The target was an antitoxin SocA-like Panacea domain-containing protein from Bifidobacteriaceae, possibly a single domain of it.

Target sequence: MTTALELANLFIKAHGYDLILNNVRLNTLVYWAQVESFRIWQKPVFTDHVEAWLMGPVALEVFQAFKGYGKRRLVLPRGEIASDQLSLSLVADVMDKYGFLTTYDLVCFTQRPGSAWQLAYQQGAESQITEDLILASTDGVVQPKSQGSLAAAIEQVNRTWPNTFRILKNA

The site included a helical stretch bearing Leu150, Ile154, Val157, Trp161 and Phe165, a patch around Tyr104, and a basic loop formed by Lys71, Arg72 and Arg73. The starting design was an 82-residue helical minibinder that met this surface mainly through its first and third helices.

Starting sequence: KSYEEMNEPEQSMHEAKELTQELVDVVIFGTEEEQKEVEEKIKAASKEVRVAIYPILKPFYQGSGSEDAEKVFNAYLKVVSQ

Backbone model:
Amino acid sequence: MTTALELANLFIKAHGYDLILNNVRLNTLVYWAQVESFRIWQKPVFTDHVEAWLMGPVALEVFQAFKGYGKRRLVLPRGEIASDQLSLSLVADVMDKYGFLTTYDLVCFTQRPGSAWQLAYQQGAESQITEDLILASTDGVVQPKSQGSLAAAIEQVNRTWPNTFRILKNA
Amino acid sequence: KSYEEMNEPEQSMHEAKELTQELVDVVIFGTEEEQKEVEEKIKAASKEVRVAIYPILKPFYQGSGSEDAEKVFNAYLKVVSQ
């Protein structure tokens, strides 16, 4: 059984240079790895508690390891890196399903009405997001869509930018 | 594809995409100091990079209609008008 921090370190090792992983995005992806473990394997990937903070789900040890960075990009793991097959599979799955979303998109999705985060946060700030809350919430069944997201706006611009850039250089 | 393998338009857009995400994060979730830091990064960026942020934010603003998208779009316009 890995820890939440060991799993977070795997996200950083695998993707710290190809995405902006700040503390919010990282903790949120770690949360969705736990949700996906419940969905696919009917068991947790880690036993660390996850709490509902203002910005989203937080595993305290992950937050504490990186708290000095504010919203800045995380590129260096802090301690041991998860290497077991379950963790590797879940990181890949989470990146496929959630990794295309920006931090903003992830926060909006994770905090949506009916989410486990919302159910826990309504009980009080920093309340635990338990397995029972996850399974009682829509988190157990929904998947994000790109439509209307900032991520979609970012992707859409690739088609027109080369021509716009050429026009700017020639003007 | 690594940054070093990108041509000039691709590099400008890569930088603009990162700055756009940073701007959204600090305007919506950040402190005043964090927002000021990102605004200075945008001012220091090349003309091409600063201009490239607009076609990302415009459809986000128009498509979502959200108060958040409006706040970010207005912050961008204020920064680039200086």
């Amino acid at each position: 059984m890995t820890t939440a921090l060991e799993l977070a370190n795997l996200f950083i090792k695998a993707h710290g240079y190809d995405l902006i992983l700040n503390n919010v995005r990282l903790n949120t992806l770690v949360y969705w790895a736990q949700v996906e473990s419940f969905r696919i394997w009917q068991k947790p990937v880690f036993t660390d508690h996850v709490e509902a903070w203002l910005m989203g789900p937080v595993a305290l040890e992950v937050f504490q390891a990186f708290k000095g960075y504010g919203k800045r990009r995380l590129v260096l793991p802090r301690g041991e890196i998860a290497s077991d097959q379950l963790s590797l599979s879940l990181v890949a799955d989470v990146m496929d399903k959630y990794g295309f979303l920006t931090t903003y998109d992830l926060v909006c999705f994770t905090q949506r009405p009916g989410s486990a985060w919302q159910l826990a946060y309504q009980q009080g700030a920093e309340s635990q997001i338990t397995e029972d809350l996850i399974l009682a919430s829509t988190d157990g069944v929904v998947q994000p869509k790109s439509q209307g997201s900032l991520a979609a706006a970012i992707e859409q611009v690739n088609r027109t930018w080369p021509n716009t850039f050429r026009i700017l250089k020639n003007a | 594809k690594s940054y070093e393998e990108m041509n000039e338009p691709e590099q400008s857009m890569h930088e603009a995409k990162e700055l756009t995400q940073e701007l959204v994060d600090v305007v919506i979730f950040g402190t005043e100091e964090e927002q000021k830091e990102v605004e200075e990064k945008i001012k220091a960026a090349s003309k091409e990079v600063r201009v490239a942020i607009y076609p990302i934010l415009k459809p986000f603003y128009q498509g979502s209609g959200s108060e958040d998208a409006e706040k970010v779009f207005n912050a961008y316009l204020k920064v680039v008008s200086q």

All structures and binding outcomes here were computed predictions, and none was measured in an assay. Each variant was compared with the parent, meaning the best design up to that point. Swapped residues always belong to the binder, and the partners they touch belong to the target.

## Variant 1: Gln21Glu + Glu48Arg

In helix 1, Gln21 rested against target Thr102 and Ile154. In helix 3, Glu48 lay on Phe165 and formed a salt bridge with Lys169.

Predicted binding was essentially unchanged, so the parent stayed. Glu21 kept the old partners, reached Ile20 and paired with Arg25, while Arg48 found no stable contact. The new salt bridge may have offset the lost one.

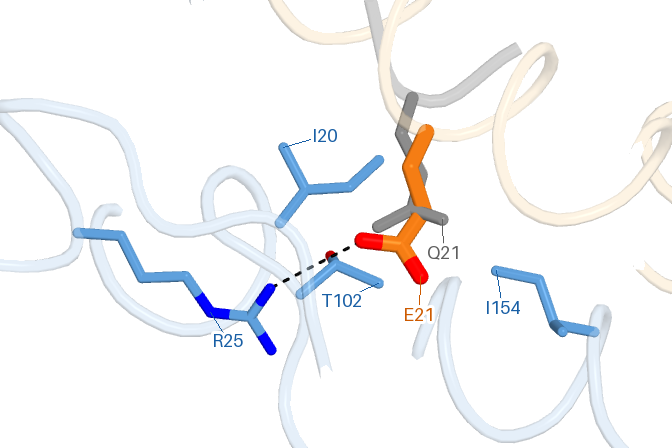
Gln21Glu near target Ile20, Arg25, Thr102 and Ile154, with the old side chain gray, the new one orange and target residues blue. In every panel, a dashed line is a polar contact in that particular model; some don't hold up in repeat predictions, and the text doesn't count them.

## Variant 2: Lys17Asp + Asp25Lys

Both swaps reversed charges in helix 1. Lys17 had touched target Ile154 and hydrogen-bonded to Asn158, while Asp25 had hydrogen-bonded to Asn22 and touched Thr103.

The variant underperformed badly in silico. It could not be placed on the target with confidence, leaving no reliable contacts to explain the drop.

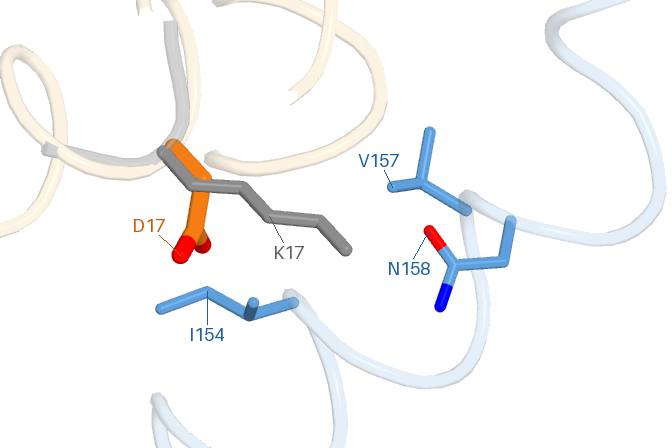
Lys17Asp, overlaid on the parent's pose, near target Ile154, Val157 and Asn158.

## Variant 3: Met13Gln + Glu48Asp

Met13, in helix 1, sat against target Val157 and Trp161. Glu48 was the partner of Phe165 and Lys169.

Predicted binding was greatly reduced. Gln13 stayed on Trp161 and hydrogen-bonded to the Val157 backbone, while the shorter Asp48 touched only Phe165. Since position 48 had tolerated losing its salt bridge before, the polar amide on a hydrophobic surface was the likelier problem.

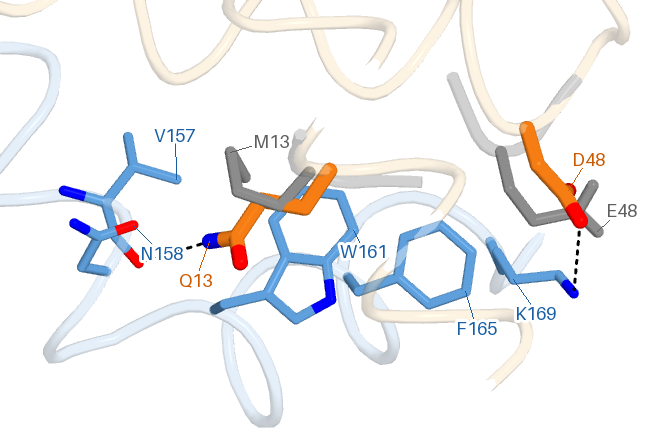
Met13Gln + Glu48Asp near target Val157, Trp161, Phe165 and Lys169.

## Variant 4: Met13Glu + Glu37Gly

Here the methionine on target Val157 and Trp161 was replaced along with Glu37, a helix 2 residue paired with Arg72.

Again, predicted binding fell sharply. Glu13 only grazed Val157 and Asn158, and Gly37 held no contact. A carboxylate is costly to bury against nonpolar side chains, although glycine may also have loosened helix 2.

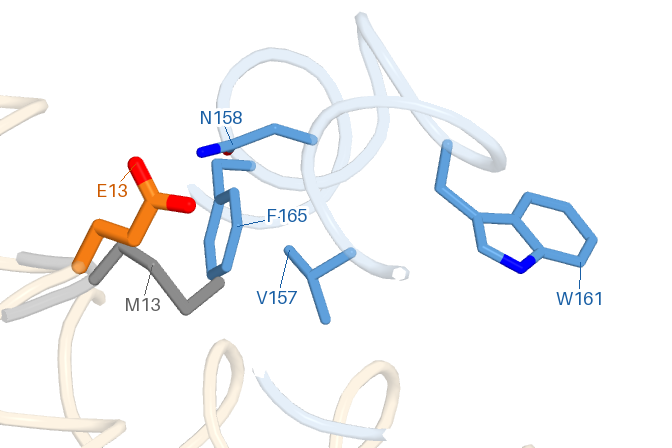
Met13Glu near target Val157, Asn158, Trp161 and Phe165.

## Variant 5: Phe29Val + Phe60Trp

Phe29, at the end of helix 1, covered target Met55, Tyr104 and Val107. Phe60, in helix 3, leaned on Tyr104 and Leu150.

This pair performed far below the parent in silico. Val29 reached only Met55, while Trp60 kept the same partners. The larger indole may have fitted poorly, but the two effects could not be separated.

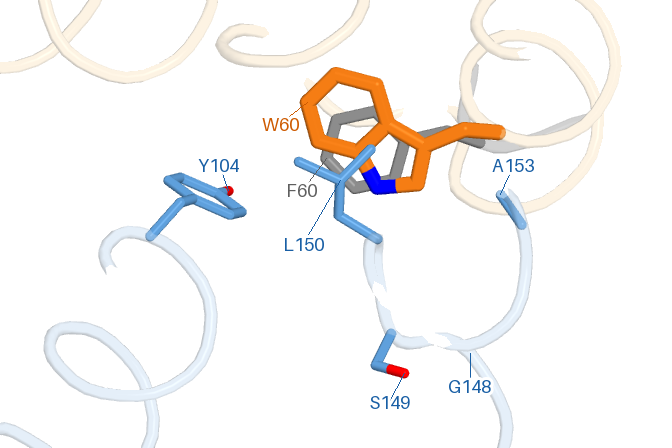
Phe60Trp near target Tyr104, Ser149, Leu150 and Ala153.

## Variant 6: Gly30Glu + Glu37Gln

Gly30, in the loop after helix 1, just brushed target Lys71, and Glu37 formed its salt bridge with Arg72.

Predicted binding hardly moved, and the parent was retained. Glu30 paired with Lys71, whereas Gln37 had no lasting partner. One exposed charge pair had apparently been traded for another.

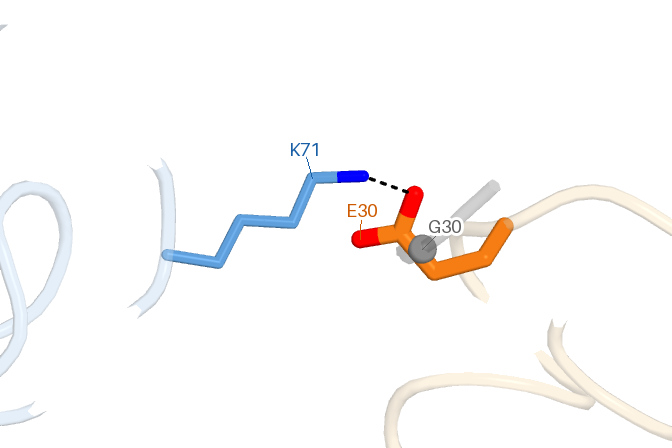
Gly30Glu beside target Lys71.

## Variant 7: Glu18Ala + Phe29Tyr

Glu18, in helix 1, touched target Ile20 and paired with Arg73. Phe29 lay across Met55, Tyr104 and Val107.

A large reduction in predicted binding followed. Ala18 lost both partners, and Tyr29 kept Met55 and Val107 but left Tyr104. Binder Asp68 also lost its hydrogen bond to target Tyr104. Removing an acid beside the basic loop plausibly contributed.

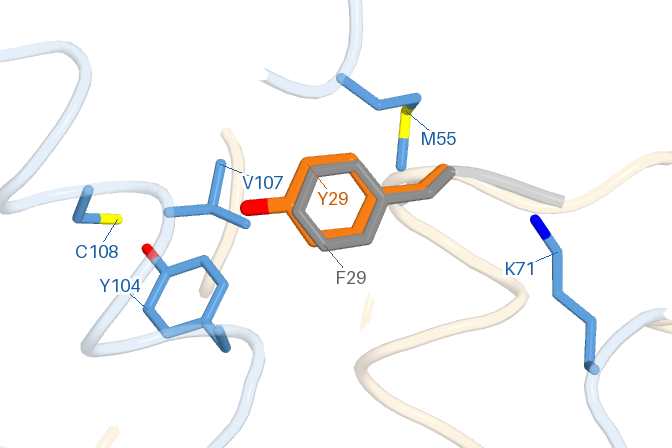
Phe29Tyr near target Met55, Tyr104 and Val107.

## Variant 8: Val51Tyr + Ile56Trp

These swaps enlarged two helix 3 residues: Val51, which touched target Leu168, and Ile56, which touched Ile154 and Val157.

The variant underperformed by a wide margin in silico. The rings gained no new partners, and binder Met13 lost target Val157. The extra bulk may have pushed the helices out of place.

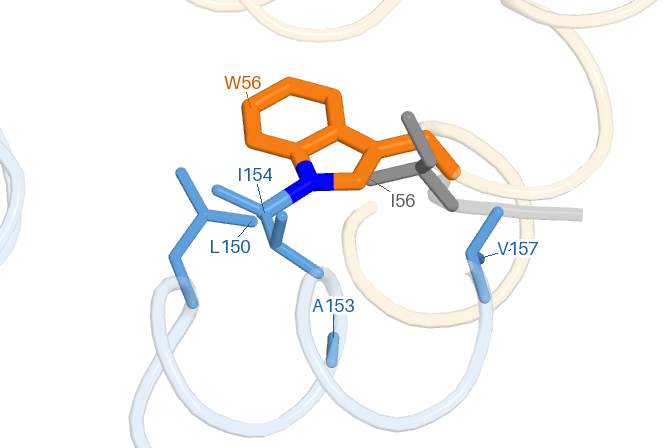
Ile56Trp near target Leu150, Ala153, Ile154 and Val157.

## Variant 9: Glu18Lys + Phe29Leu

Glu18 had engaged target Ile20 and Arg73, and Phe29 had engaged Met55, Tyr104 and Val107.

Predicted binding was much reduced. Lys18 made no persistent contact, and Leu29 retained only Val107. A positive charge facing the basic loop was probably unfavorable, though the second swap confounded the comparison.

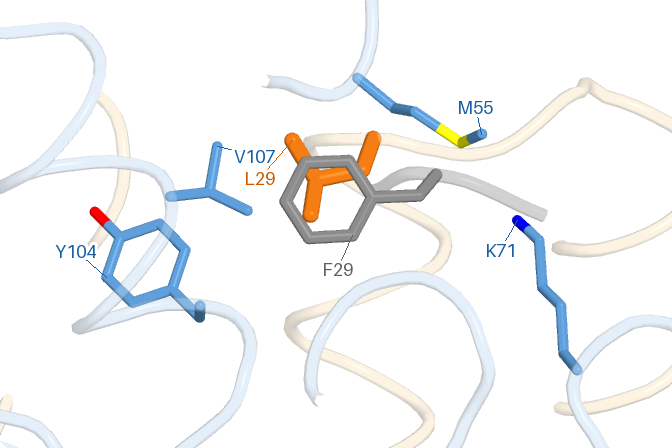
Phe29Leu near target Met55, Tyr104 and Val107.

## Variant 10: Gln21Phe + Pro55Phe

Phenylalanines replaced Gln21, which lay on target Thr102 and Ile154, and Pro55, which met Val157 from helix 3.

The result was a clear reduction in predicted binding. Phe21 kept the same neighbors and Phe55 added Thr164, but polar links disappeared, including binder Glu18 to target Arg73 and binder Lys17 to target Asn158. The added packing seemingly did not repay those losses.

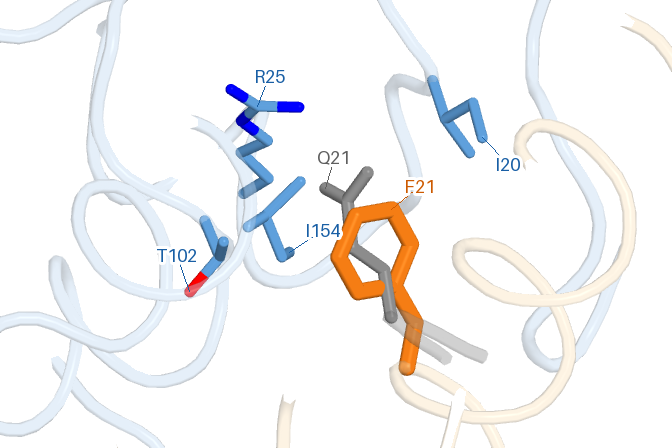
Gln21Phe near target Ile20, Arg25, Thr102 and Ile154.

## Variant 11: Glu18Arg + Ile28Leu

Glu18 was the partner of target Ile20 and Arg73, while Ile28, further along helix 1, touched Tyr104.

In silico, this variant fell far short of the parent. Leu28 still met Tyr104, and Arg18 still met Ile20 but now sat close to the like charge of Arg73. Repulsion was a likely cause, consistent with the other replacements of Glu18.

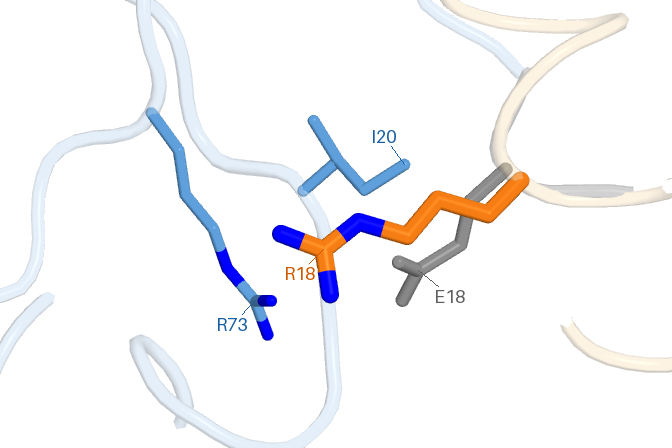
Glu18Arg near target Ile20 and Arg73.

## Variant 12: Glu8Met + Asp25Lys

Early in helix 1, Glu8 touched target Phe165 and paired with Lys169. Asp25 hydrogen-bonded to Asn22 and rested on Thr103.

Predicted binding dropped steeply. Met8 had no steady partner, and Lys25 only skimmed Asn22 and Lys71. The binder's salt bridges to target Arg72 and Arg73 also vanished. Both variants carrying Lys25 had fared badly, suggesting that positive charge did not suit this region.

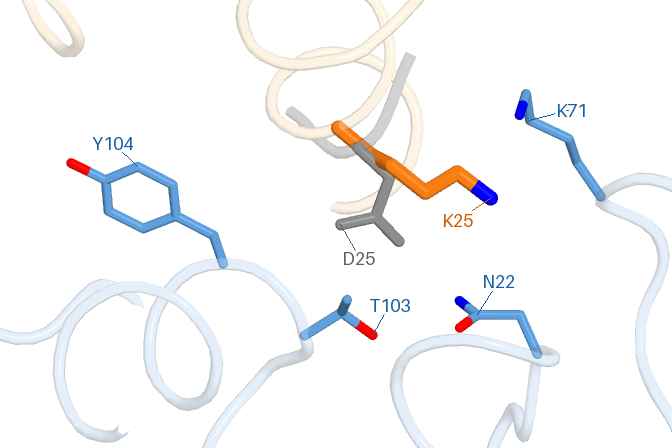
Asp25Lys near target Asn22, Lys71, Thr103 and Tyr104.

## Variant 13: Ser12Ile + Met13Phe

Ser12 made only glancing contact with target Trp161 and Phe165, and its helix 1 neighbor Met13 lay on Val157 and Trp161.

Predicted binding was improved, and this variant became the parent. Ile12 settled on Phe165, while Phe13 spanned Ile154, Val157, Asn158 and Trp161. Fuller coverage of this hydrophobic face probably outweighed the loss of some polar contacts elsewhere, though neither swap was tried alone.

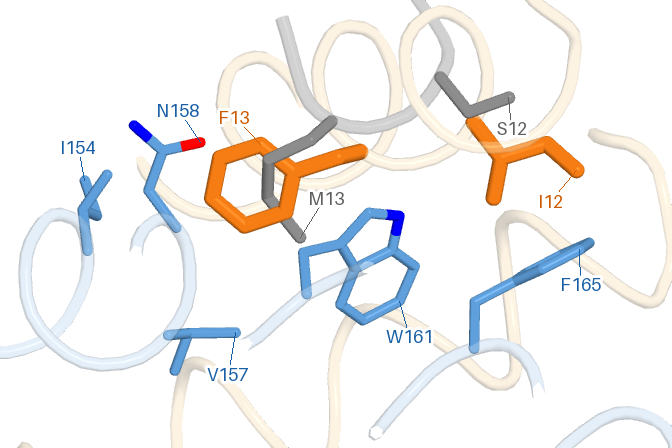
Ser12Ile + Met13Phe near target Ile154, Val157, Asn158, Trp161 and Phe165.

## Variant 14: Phe13Tyr + Glu34Leu

The new Phe13 covered target Ile154, Val157, Asn158 and Trp161. Glu34, in helix 2, touched Lys71 and formed a salt bridge with it in this parent.

The variant plainly underperformed in silico. Tyr13 hydrogen-bonded to the backbone of Ile154 and Asn158 but no longer packed against Ile154, and Leu34 touched Lys71 without the charge pairing. Either partial burial of the hydroxyl or the missing salt bridge could have been responsible.

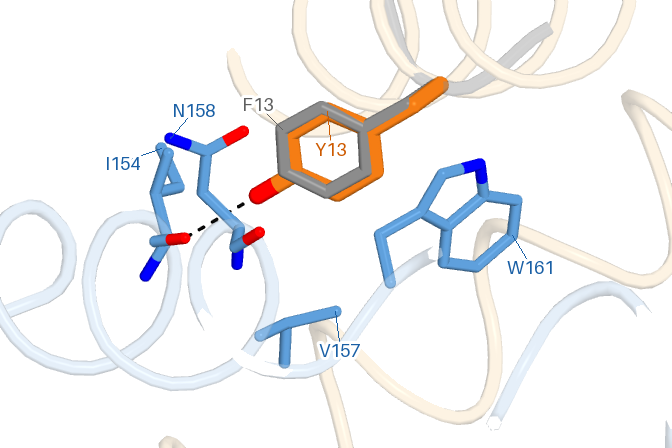
Phe13Tyr near target Ile154, Val157, Asn158 and Trp161.

## Variant 15: Phe29Gly + Ala52Ser

Phe29 still covered target Met55, Tyr104 and Val107, and Ala52, in helix 3, touched Trp161.

Predicted binding stayed about level, so neither swap was kept. Gly29 merely brushed Lys71, while Ser52 remained on Trp161. The contacts did not explain why losing the whole ring was tolerated. Phe29 was apparently dispensable in this parent, which cautions against blaming it for the earlier drops.

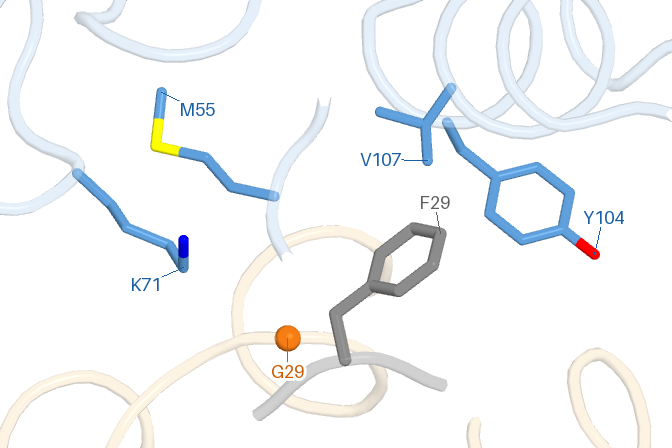
Phe29Gly near target Met55, Lys71, Tyr104 and Val107.

## Variant 16: Gln21Glu + Val24Phe

Gln21 rested on target Thr102 and Ile154. One helical turn away, Val24 touched Tyr104 and Leu150.

This combination outperformed the parent in silico and replaced it. Glu21 paired with Arg25 and kept Thr102, while Phe24 presented a larger surface to Tyr104 and Leu150. Binder Asp25 also regained its hydrogen bond to target Asn22. Charge complementarity and fuller packing may both have helped; Glu21 had appeared before without a gain, but alongside another swap.

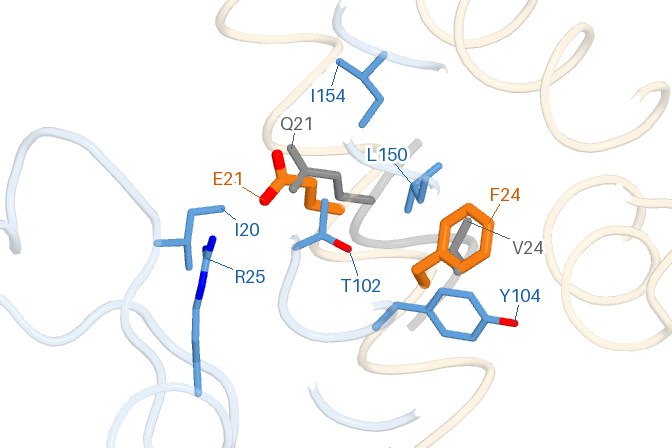
Gln21Glu + Val24Phe near target Arg25, Thr102, Tyr104, Leu150 and Ile154.

## Variant 17: Pro9His + Glu37Tyr

Pro9, in helix 1, touched target Phe165 and made a backbone hydrogen bond to Trp161. Glu37 was paired with Arg72.

There was no appreciable change in predicted binding, and the parent stood. His9 preserved both interactions and added Pro162, whereas Tyr37 had no stable partner. As in variant 6, the Arg72 salt bridge appeared expendable.

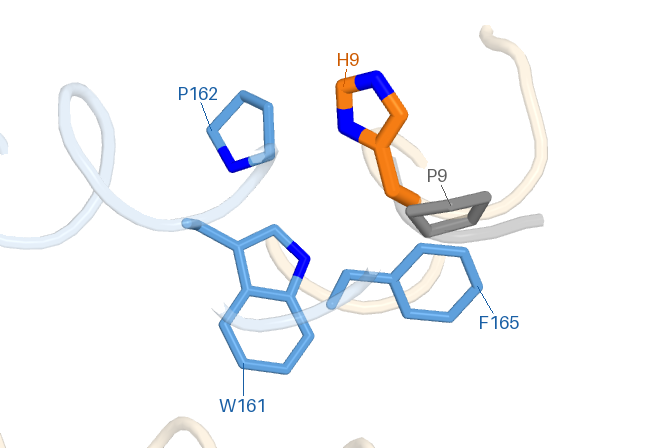
Pro9His near target Trp161, Pro162 and Phe165.

## What the predictions favored

The best design was variant 16, carrying Ser12Ile + Met13Phe + Gln21Glu + Val24Phe. It outperformed the starting design in silico, with a confidently modelled interface.

Final sequence: KSYEEMNEPEQIFHEAKELTEELFDVVIFGTEEEQKEVEEKIKAASKEVRVAIYPILKPFYQGSGSEDAEKVFNAYLKVVSQ

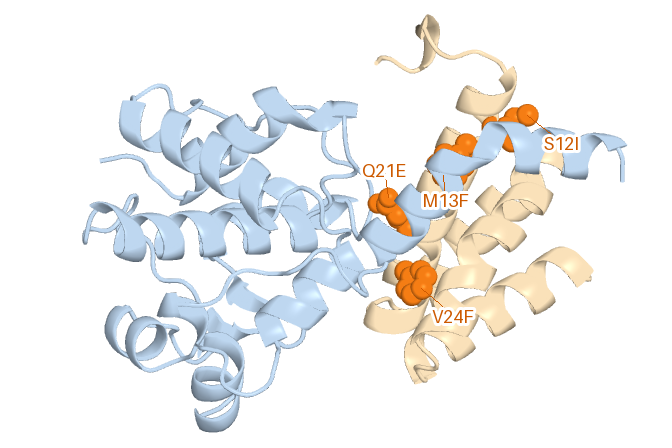
The final complex, with the target pale blue, the binder pale orange and side chains that differ from the start as orange spheres.

The predictions favored hydrophobic coverage of two patches, largely from helix 1. Binder Ile12 and Phe13 covered the target face running from Ile154 to Phe165, while binder Phe24, supported by Ile28 and Phe60, covered target Tyr104 and Leu150. Around them, acids were favored: binder Glu18 facing target Arg73, Glu21 facing Arg25, and Asp25 facing Asn22. Binder positions 9, 37 and 48 looked more tolerant, and the evidence at 29 was mixed.

Because every swap came in a pair, these preferences remained inferences. The predictions argued against polar groups at binder position 13, positive charge at 18 or 25, and bulkier aromatics along helix 3.